Review of minibinder variants against a Prochlorococcus blue copper protein

The target was a blue (type 1) copper domain-containing protein from Prochlorococcus.

Target sequence: MRSLLLLPLLLGFSFPANAKSETYFIDVSAESIENYILSGKDKNGSVSGNDPTVTVNKGDTIVFNVDAFSHPFYIKTEFSRGGGDQVTKGTLSGNPGTQDGKLSWNTTGVSAGKYYYVCSPHAPFGMGGSIIVE

Starting binder sequence: DELEEFLNKLKEGFVASVSEGGDSFLFYKDGIYYIYDADASGKTPLSPVMIFEEDLILLLKKEPEYYKKFLEENQ

The predicted pose of the binder on its target:
């Protein structure tokens, strides 16, 4: 005779319902046409210096506080000039291309991969860096 | 040369696209070169930013296809 009681016990172990997302704050400035200067945190701790990589988990939000006149700041899928290749997954809040303001990216629904923050006019000089979504 | 010809066209008042999607533009006004991004969202126009001629020349040399295409189109 098979016992029906064993199957319900195994189903008693549920996955954690803990959908913990983080919000990271990063200040953005510039002193040249070649790089941004970032200061803040990501999932790996401190983010600082010239065009550093920013790494987050899917579902995290990154808040960029931009104070970089003449350096319009975009979050893009390509490292290129213009506003055309801006990320379309997740939710952007604030003003893309801002030189003085906030731009935030909620990465809920974003595929794991490499993305970019970019100064549009100075992208050919390499002004910007990577955003890694894990 | 073609780059010098292109810069002279900007000084004459032409506006030139410098992106594949046609959302970034160069123009010259009152002795200053500007680059302007169109707002891809359609909600907020972006202000033009100044670019020094030295930097503009370096940028155009990295991406000659844009001024060559412009010159072909404006013969």
């Amino acid at each position: 005779m098979r016992s029906l009681l064993l199957l319900p016990l195994l189903l008693g172990f549920s996955f954690p319902a803990n959908a913990k997302s983080e919000t990271y704050f990063i200040d953005v400035s510039a002193e040249s046409i070649e790089n941004y200067i970032l200061s803040g945190k990501d999932k790996n701790g401190s983010v600082s210096g010239n065009d550093p990589t920013v790494t987050v988990n899917k579902g995290d939000t990154i808040v960029f506080n931009v104070d970089a006149f003449s350096h319009p700041f975009y979050i893009k899928t390509e490292f290129s000039r213009g506003g055309g290749d801006q990320v379309t997954k997740g939710t952007l809040s604030g003003n893309p291309g801002t030189q003085d303001g906030k731009l935030s990216w909620n990465t809920t629904g974003v595929s794991a991969g490499k993305y970019y923050y970019v100064c549009s006019p100075h992208a050919p000089f390499g002004m910007g860096g990577s955003i890694i979504v894990e | 040369d073609e780059l010098e010809e292109f810069l002279n066209k900007l000084k004459e008042g032409f506006v030139a696209s410098v992106s594949e999607g046609g959302d970034s533009f160069l123009f010259y006004k009152d002795g200053i070169y500007y680059i302007y991004d169109a707002d891809a969202s359609g909600k907020t126009p972006l202000s033009p930013v100044m670019i020094f001629e030295e930097d503009l020349i370096l940028l155009l040399k990295k991406e000659p296809e844009y001024y060559k295409k412009f010159l072909e189109e404006n013969q």

All structures and binding effects were computed rather than measured, and may be mistaken.

Trial 1. D23T replaced a binder loop aspartate that lay against target Gly82 and hydrogen-bonded to the backbone of Gly83 and Gly84. The prediction was that it weakened binding, so the starting design remained the parent sequence. No reliable placement on the target emerged, possibly because threonine branches too near its own backbone to fit against this glycine loop.

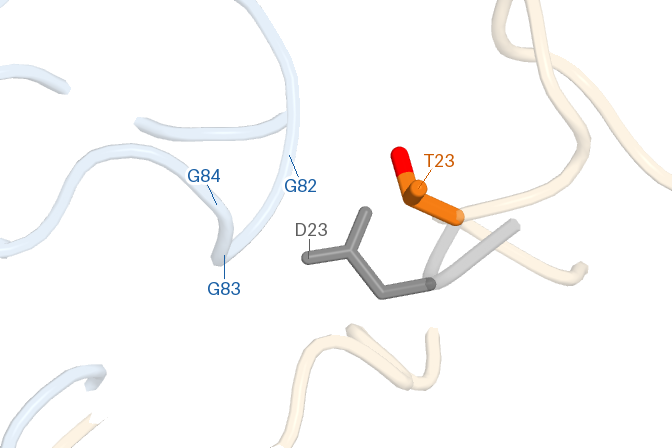
D23T, with the old side chain in gray, the new one in orange, and target Gly82, Gly83 and Gly84 in blue. Here and below, any dashes link polar atoms that lie close in one sampled model; some don't hold up in repeat predictions, and the text doesn't count them.

Trial 2. L46R put arginine in the binder's third strand, where leucine had touched target Gly97. With this substitution, the complex was expected to be less stable, and leucine was kept. The arginine's contacts could not be established, but a long, charged side chain may have been a poor match for a nonpolar contact.

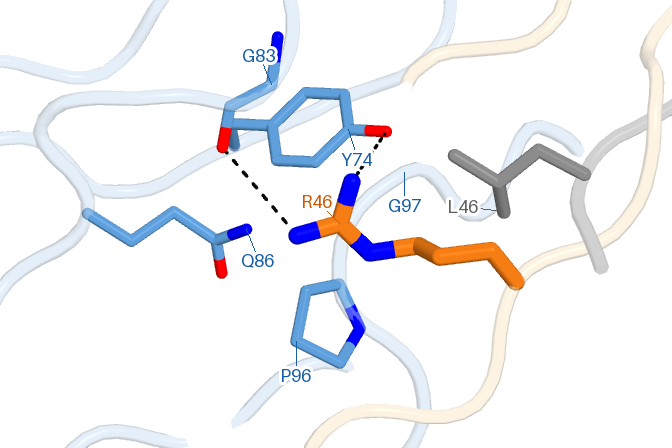
L46R beside target Tyr74, Pro96 and Gly97.

Trial 3. D37T altered the binder's second strand, where aspartate rested against target Tyr74 and hydrogen-bonded to both Tyr74 and Ser120. Once it carried threonine, the binder was predicted to hold the target far more loosely, and the variant was dropped. Its binding geometry was uncertain; a single hydroxyl probably could not replace a carboxylate serving two partners.

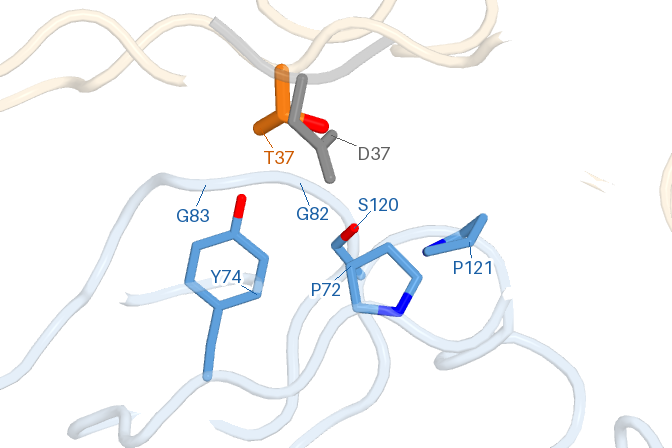
D37T near target Tyr74, Ser120 and Pro121.

Trial 4. V18Q changed a binder loop valine that touched target Arg81 and hydrogen-bonded to it through the backbone. If it were made, modelled binding would be severely compromised, so valine stayed. No dependable complex emerged. Since glutamine offers the same backbone groups, the likelier cause was the exchange of a compact nonpolar side chain for a flexible polar one.

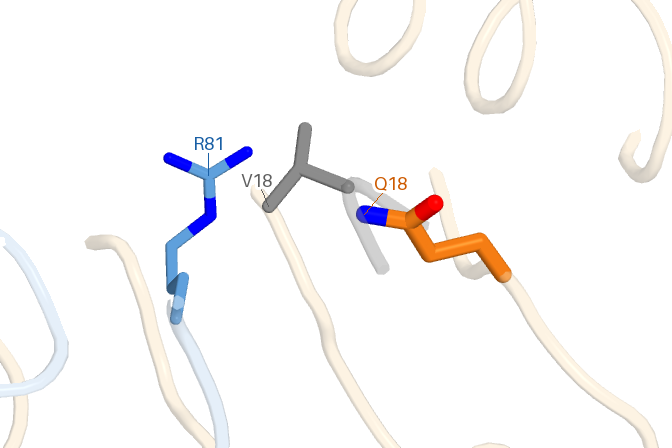
V18Q beside target Arg81, with the variant overlaid on the parent's pose.

Trial 5. E63W replaced the binder loop glutamate that formed a salt bridge with target Arg81. The calculations suggested that it greatly weakened binding, and it was set aside. The tryptophan could not be located with confidence, but lost charge pairing was a plausible cause, perhaps compounded by the ring's bulk.

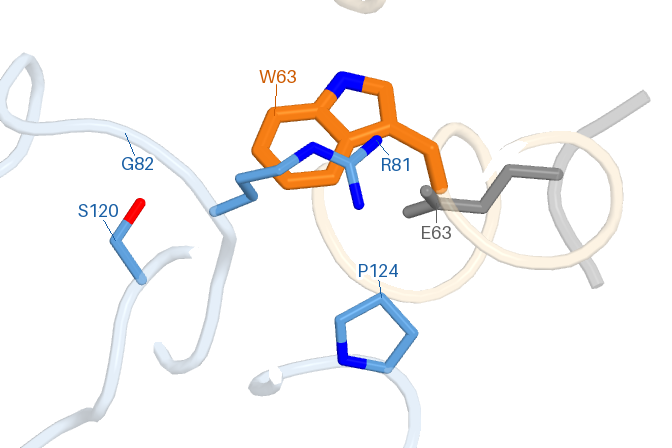
E63W near target Arg81 and Pro124, with the variant overlaid on the parent's pose.

Trial 6. D37L exchanged the binder aspartate that bridged target Tyr74 and Ser120 for leucine. Assuming the binder acquired it, the predicted complex would be far less stable, so the parent sequence stood. No clear binding arrangement resulted. Leucine roughly resembles aspartate in shape but cannot accept hydrogen bonds through its side chain, suggesting that filling the space was insufficient.

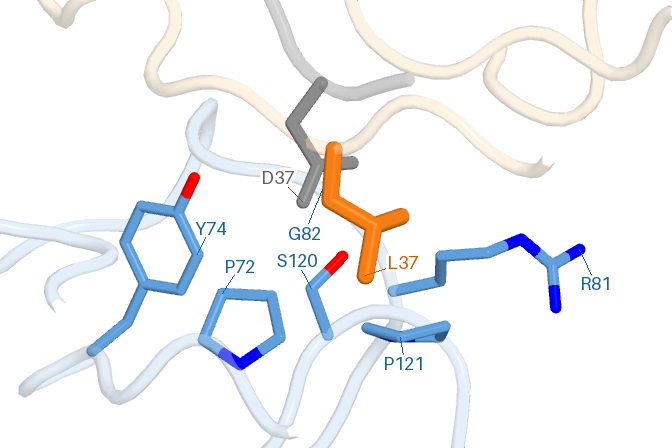
D37L near target Tyr74 and Ser120, with the variant superimposed on the parent's pose.

Trial 7. D37E lengthened the same binder side chain, the partner of target Tyr74 and Ser120, by one methylene. With glutamate in place, the binder was computed to bind more loosely, and aspartate was retained. The new contacts were uncertain, but because the charge was preserved, the reach of the carboxylate probably mattered.

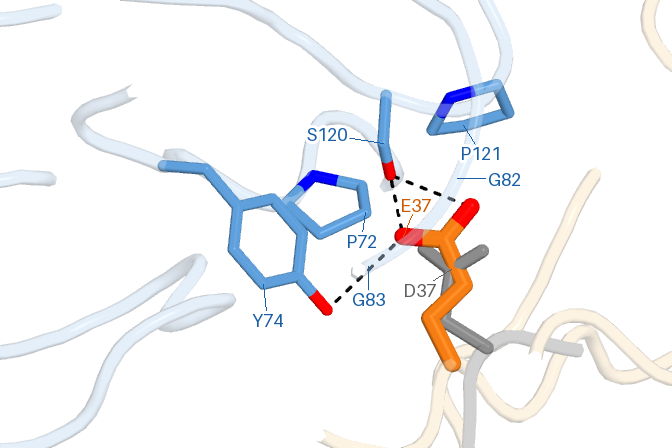
D37E beside target Tyr74, Gly82 and Ser120.

Trial 8. G21N added a side chain at a binder loop position that had no consistent contact with the target. Predicted binding improved, and the variant became the parent sequence. Binder Asn21 formed a hydrogen bond to target Asp85. An amide is a suitable donor for a carboxylate, so this extra link may have accounted for the gain.

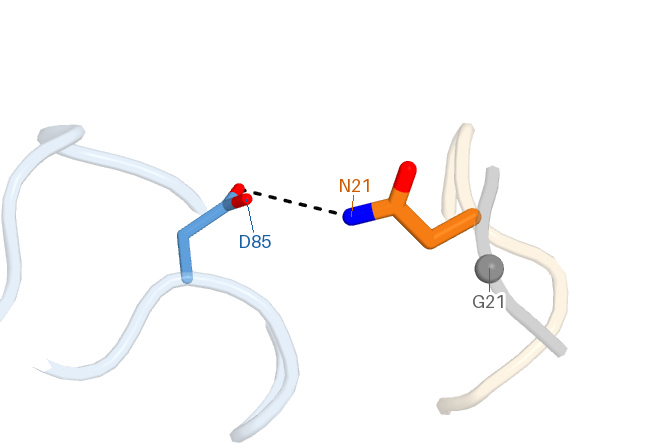
G21N beside target Asp85.

Trial 9. D23T was tried in the new parent sequence, where binder Asp23 hydrogen-bonded to the backbone of target Gly84. The prediction was that it weakened binding sharply, and it was discarded. Again the binder had no convincing placement, consistent with a branched side chain fitting poorly here with or without its Asn21.

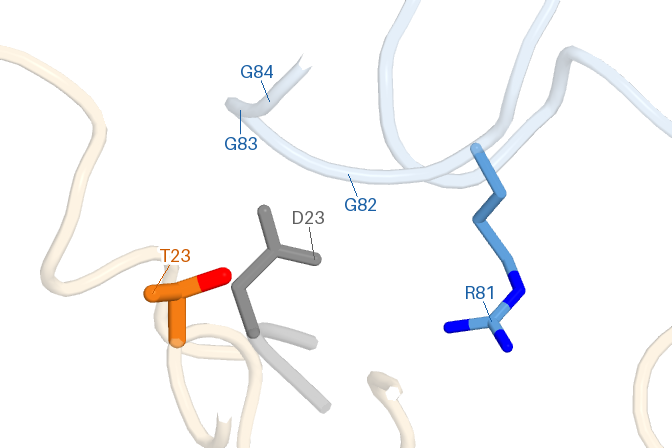
D23T alongside target Arg81 through Gly84.

Trial 10. V49L enlarged a residue in the binder's third strand that sat against target Ser70, Pro72 and Pro121. With leucine, the complex was expected to be much less stable, so valine was kept. No trustworthy structure showed the new contacts. The rigid prolines may have left little room for an extra carbon, and leucine also favors strands less than valine does.

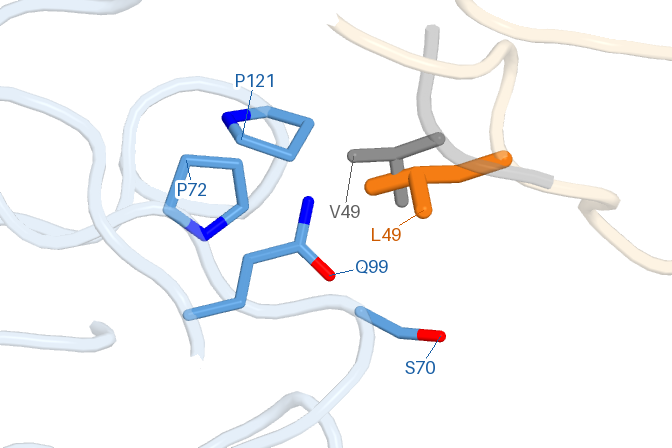
V49L among target Ser70, Pro72 and Pro121.

Trial 11. S24T added a methyl group to a serine in the binder's first strand that touched target Arg81 and hydrogen-bonded to the Gly82 backbone. Once it carried threonine, the binder was predicted to bind much more loosely, and the parent sequence was unchanged. The complex could not be modelled reliably. Threonine keeps the hydroxyl, so crowding by the methyl was a reasonable suspicion.

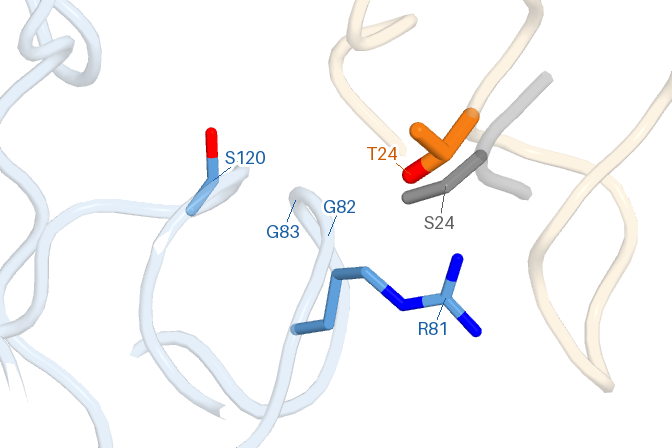
S24T near target Arg81 and Gly82.

Trial 12. P48N replaced a proline in the binder's third strand that made no steady target contact. Modelled binding was greatly improved, and the substitution joined G21N in the parent sequence. Binder Asn48 only grazed target Gln99. Elsewhere, binder Asp23 and Ala40 gained close contacts with target Gly84, and binder Ala38 formed a backbone-to-backbone hydrogen bond with target Gly83, although binder Ser24 lost its bond to target Gly82. The benefit was probably indirect: removing proline may have let the sheet settle against the glycine loop.

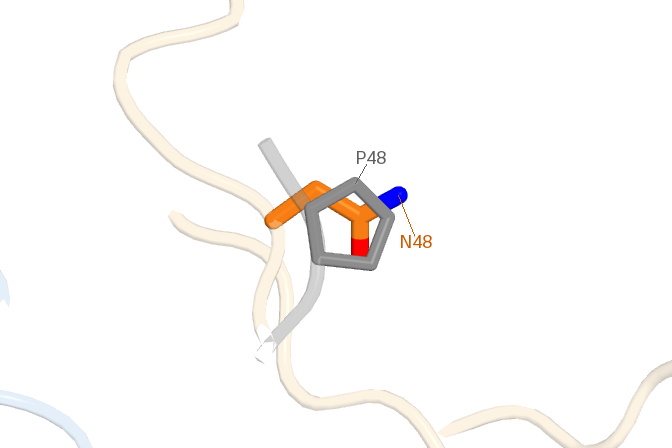
P48N, with no target residue close enough to be shown.

Trial 13. L46I moved the branch point of binder Leu46, which by then lay against target Tyr74. The calculations indicated that it weakened binding substantially, so leucine stayed. Isoleucine only brushed target Tyr74 and Pro96. Binder Val18 and Asp23 lost their close packing with target Arg81 and Gly84, respectively, and the bond from binder Ala38 to target Gly83 disappeared. A local mismatch in shape had apparently disturbed the wider interface.

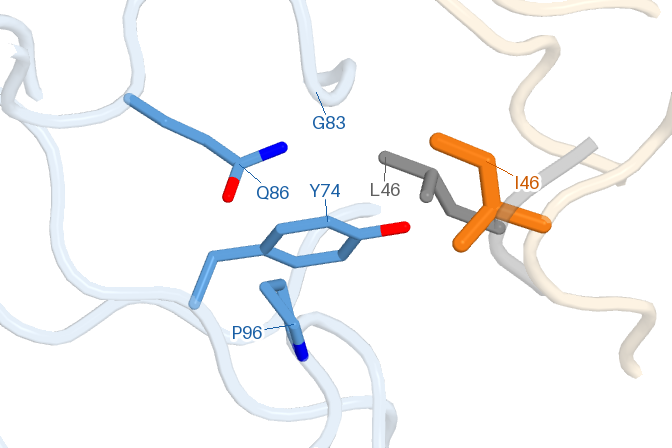
L46I beside target Tyr74, Gly83 and Pro96.

Trial 14. S47P replaced a serine in the binder's third strand that touched target Pro72 and hydrogen-bonded to Tyr74. Assuming the binder acquired it, the computed complex would be far less stable, and it was not kept. Proline made only a glancing contact with target Gln99, and the three glycine-loop contacts gained in trial 12 vanished. Besides removing a hydrogen bond, it probably distorted the strand.

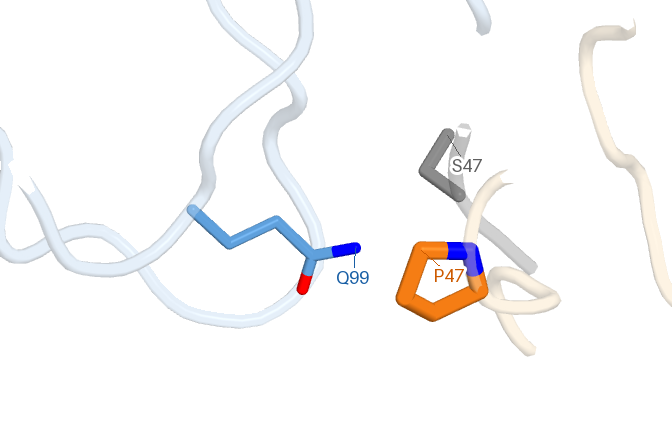
S47P near target Gln99, with the parent binder overlaid on the variant's pose.

Trial 15. D37L was repeated with binder Asn21 and Asn48 present, and with its Asp37 still hydrogen-bonded to target Tyr74 and Ser120. With leucine in place, the binder was expected to hold the target far more loosely, so aspartate remained. No credible bound position emerged, suggesting that the added contacts could not make up for those two bonds.

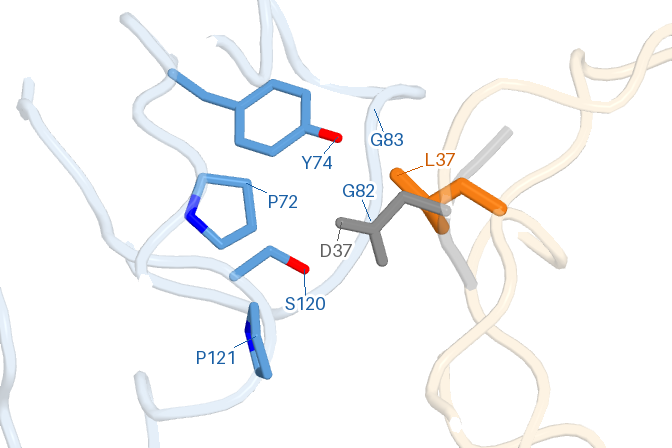
D37L near target Tyr74 and Ser120, with the variant laid over the parent's pose.

Trial 16. D37H put histidine in place of the binder carboxylate shared by target Tyr74 and Ser120. If it were made, predicted binding would be badly compromised, and the parent sequence stood. The new contacts remained undetermined. Histidine can form hydrogen bonds, but its larger, mostly neutral ring probably could not reproduce aspartate's geometry.

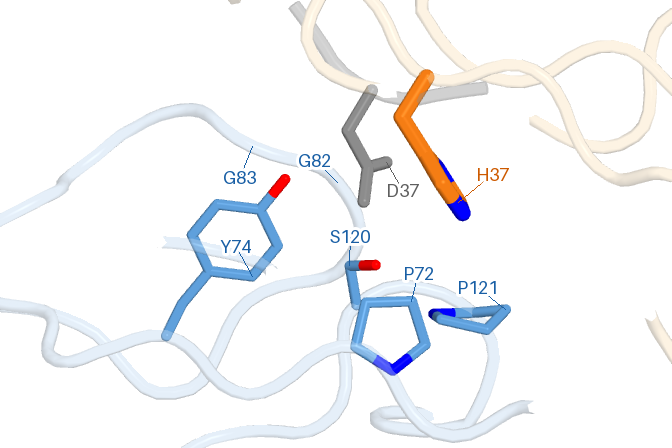
D37H beside target Tyr74, Ser120 and Pro121.

Trial 17. D37V placed valine where the binder's aspartate met the hydroxyls of target Tyr74 and Ser120. The prediction was that it greatly weakened binding, and it was dropped. No well-defined complex resulted. A nonpolar side chain would presumably have left both hydroxyls without their partner, as with leucine.

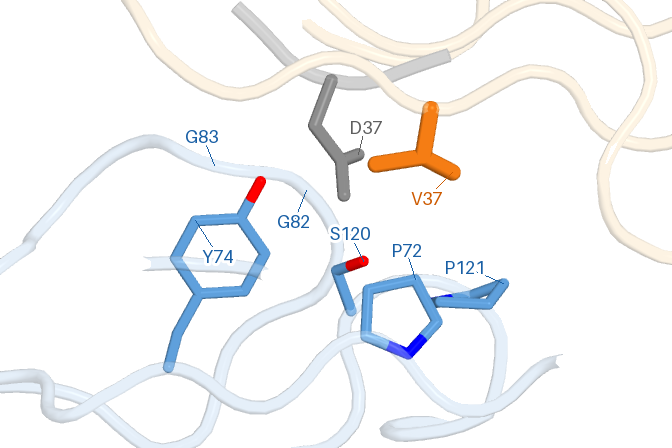
D37V near target Pro72, Tyr74 and Ser120.

Trial 18. A38I enlarged an alanine in the binder's second strand whose backbone hydrogen-bonded to that of target Gly83. With isoleucine, the complex was expected to be more stable, and the substitution entered the parent sequence. The same bond persisted and none was added, so the contacts did not explain the gain. Isoleucine's preference for strands may have steadied the backbone.

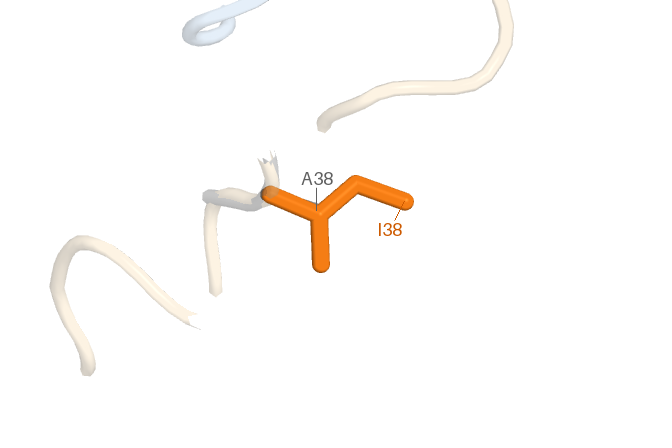
A38I, with no target residue near enough to be drawn.

Trial 19. D23S shortened the binder aspartate that lay against target Gly82 and Gly84 and hydrogen-bonded to the backbone of Gly83 and Gly84. Once it carried serine, the binder was predicted to bind more tightly, and the substitution was kept. Serine preserved both bonds and the Gly82 contact. Binder Asn21 traded its bond to target Asp85 for contact with Gly84, binder Leu59 reached target His122, and binder Leu46 lost contact with target Gly83. A small, unbranched hydroxyl side chain may have satisfied the loop without the cost of burying a charge.

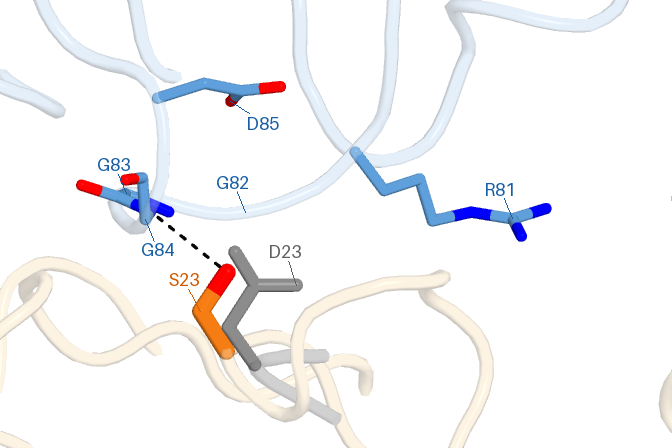
D23S alongside target Arg81 through Asp85.

The best design overall combined G21N, D23S, A38I and P48N. Its interface was modelled with confidence, and its predicted binding ranked far above that of the starting design.

Final binder sequence: DELEEFLNKLKEGFVASVSENGSSFLFYKDGIYYIYDIDASGKTPLSNVMIFEEDLILLLKKEPEYYKKFLEENQ

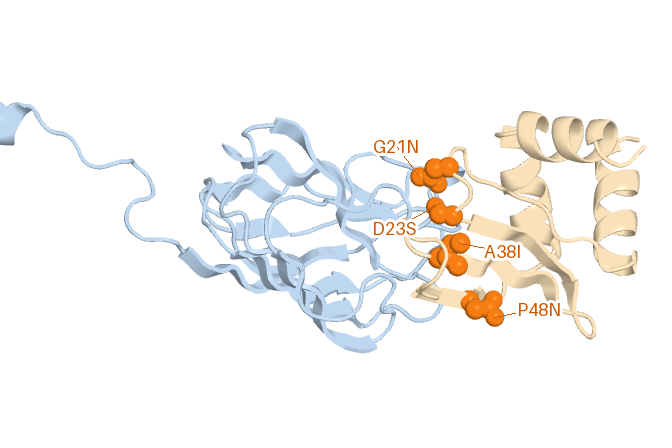
The whole final complex, with the target in pale blue, the binder in pale orange, and side chains that differ from the start as orange spheres.

The predictions favored a binder that fitted closely along the target loop from Arg81 to Gly84. Target Arg81 was best served by a compact nonpolar Val18, a small Ser24 and an acidic Glu63 on the binder. The target glycines suited polar Ser23 and Asn21 and a backbone bond from Ile38, all on the binder. Target Tyr74 and Ser120 called for a short carboxylate at binder position 37, where all five alternatives to aspartate ranked lower.

In the binder's third strand, the predictions preferred Leu46 and a hydrogen-bonding Ser47 against target Tyr74, asparagine over proline at binder position 48, and a compact Val49 against target Pro72 and Pro121. Binder Leu58, Leu59 and Lys62 covered the nonpolar patch at target Pro124 and Phe125, although they were never varied. The binder changes to avoid, according to the predictions, were proline at 47 or 48, threonine at 23 or 24, loss of the acids at 37 or 63, long polar replacements at 18 or 46, and even the conservative-looking L46I and V49L.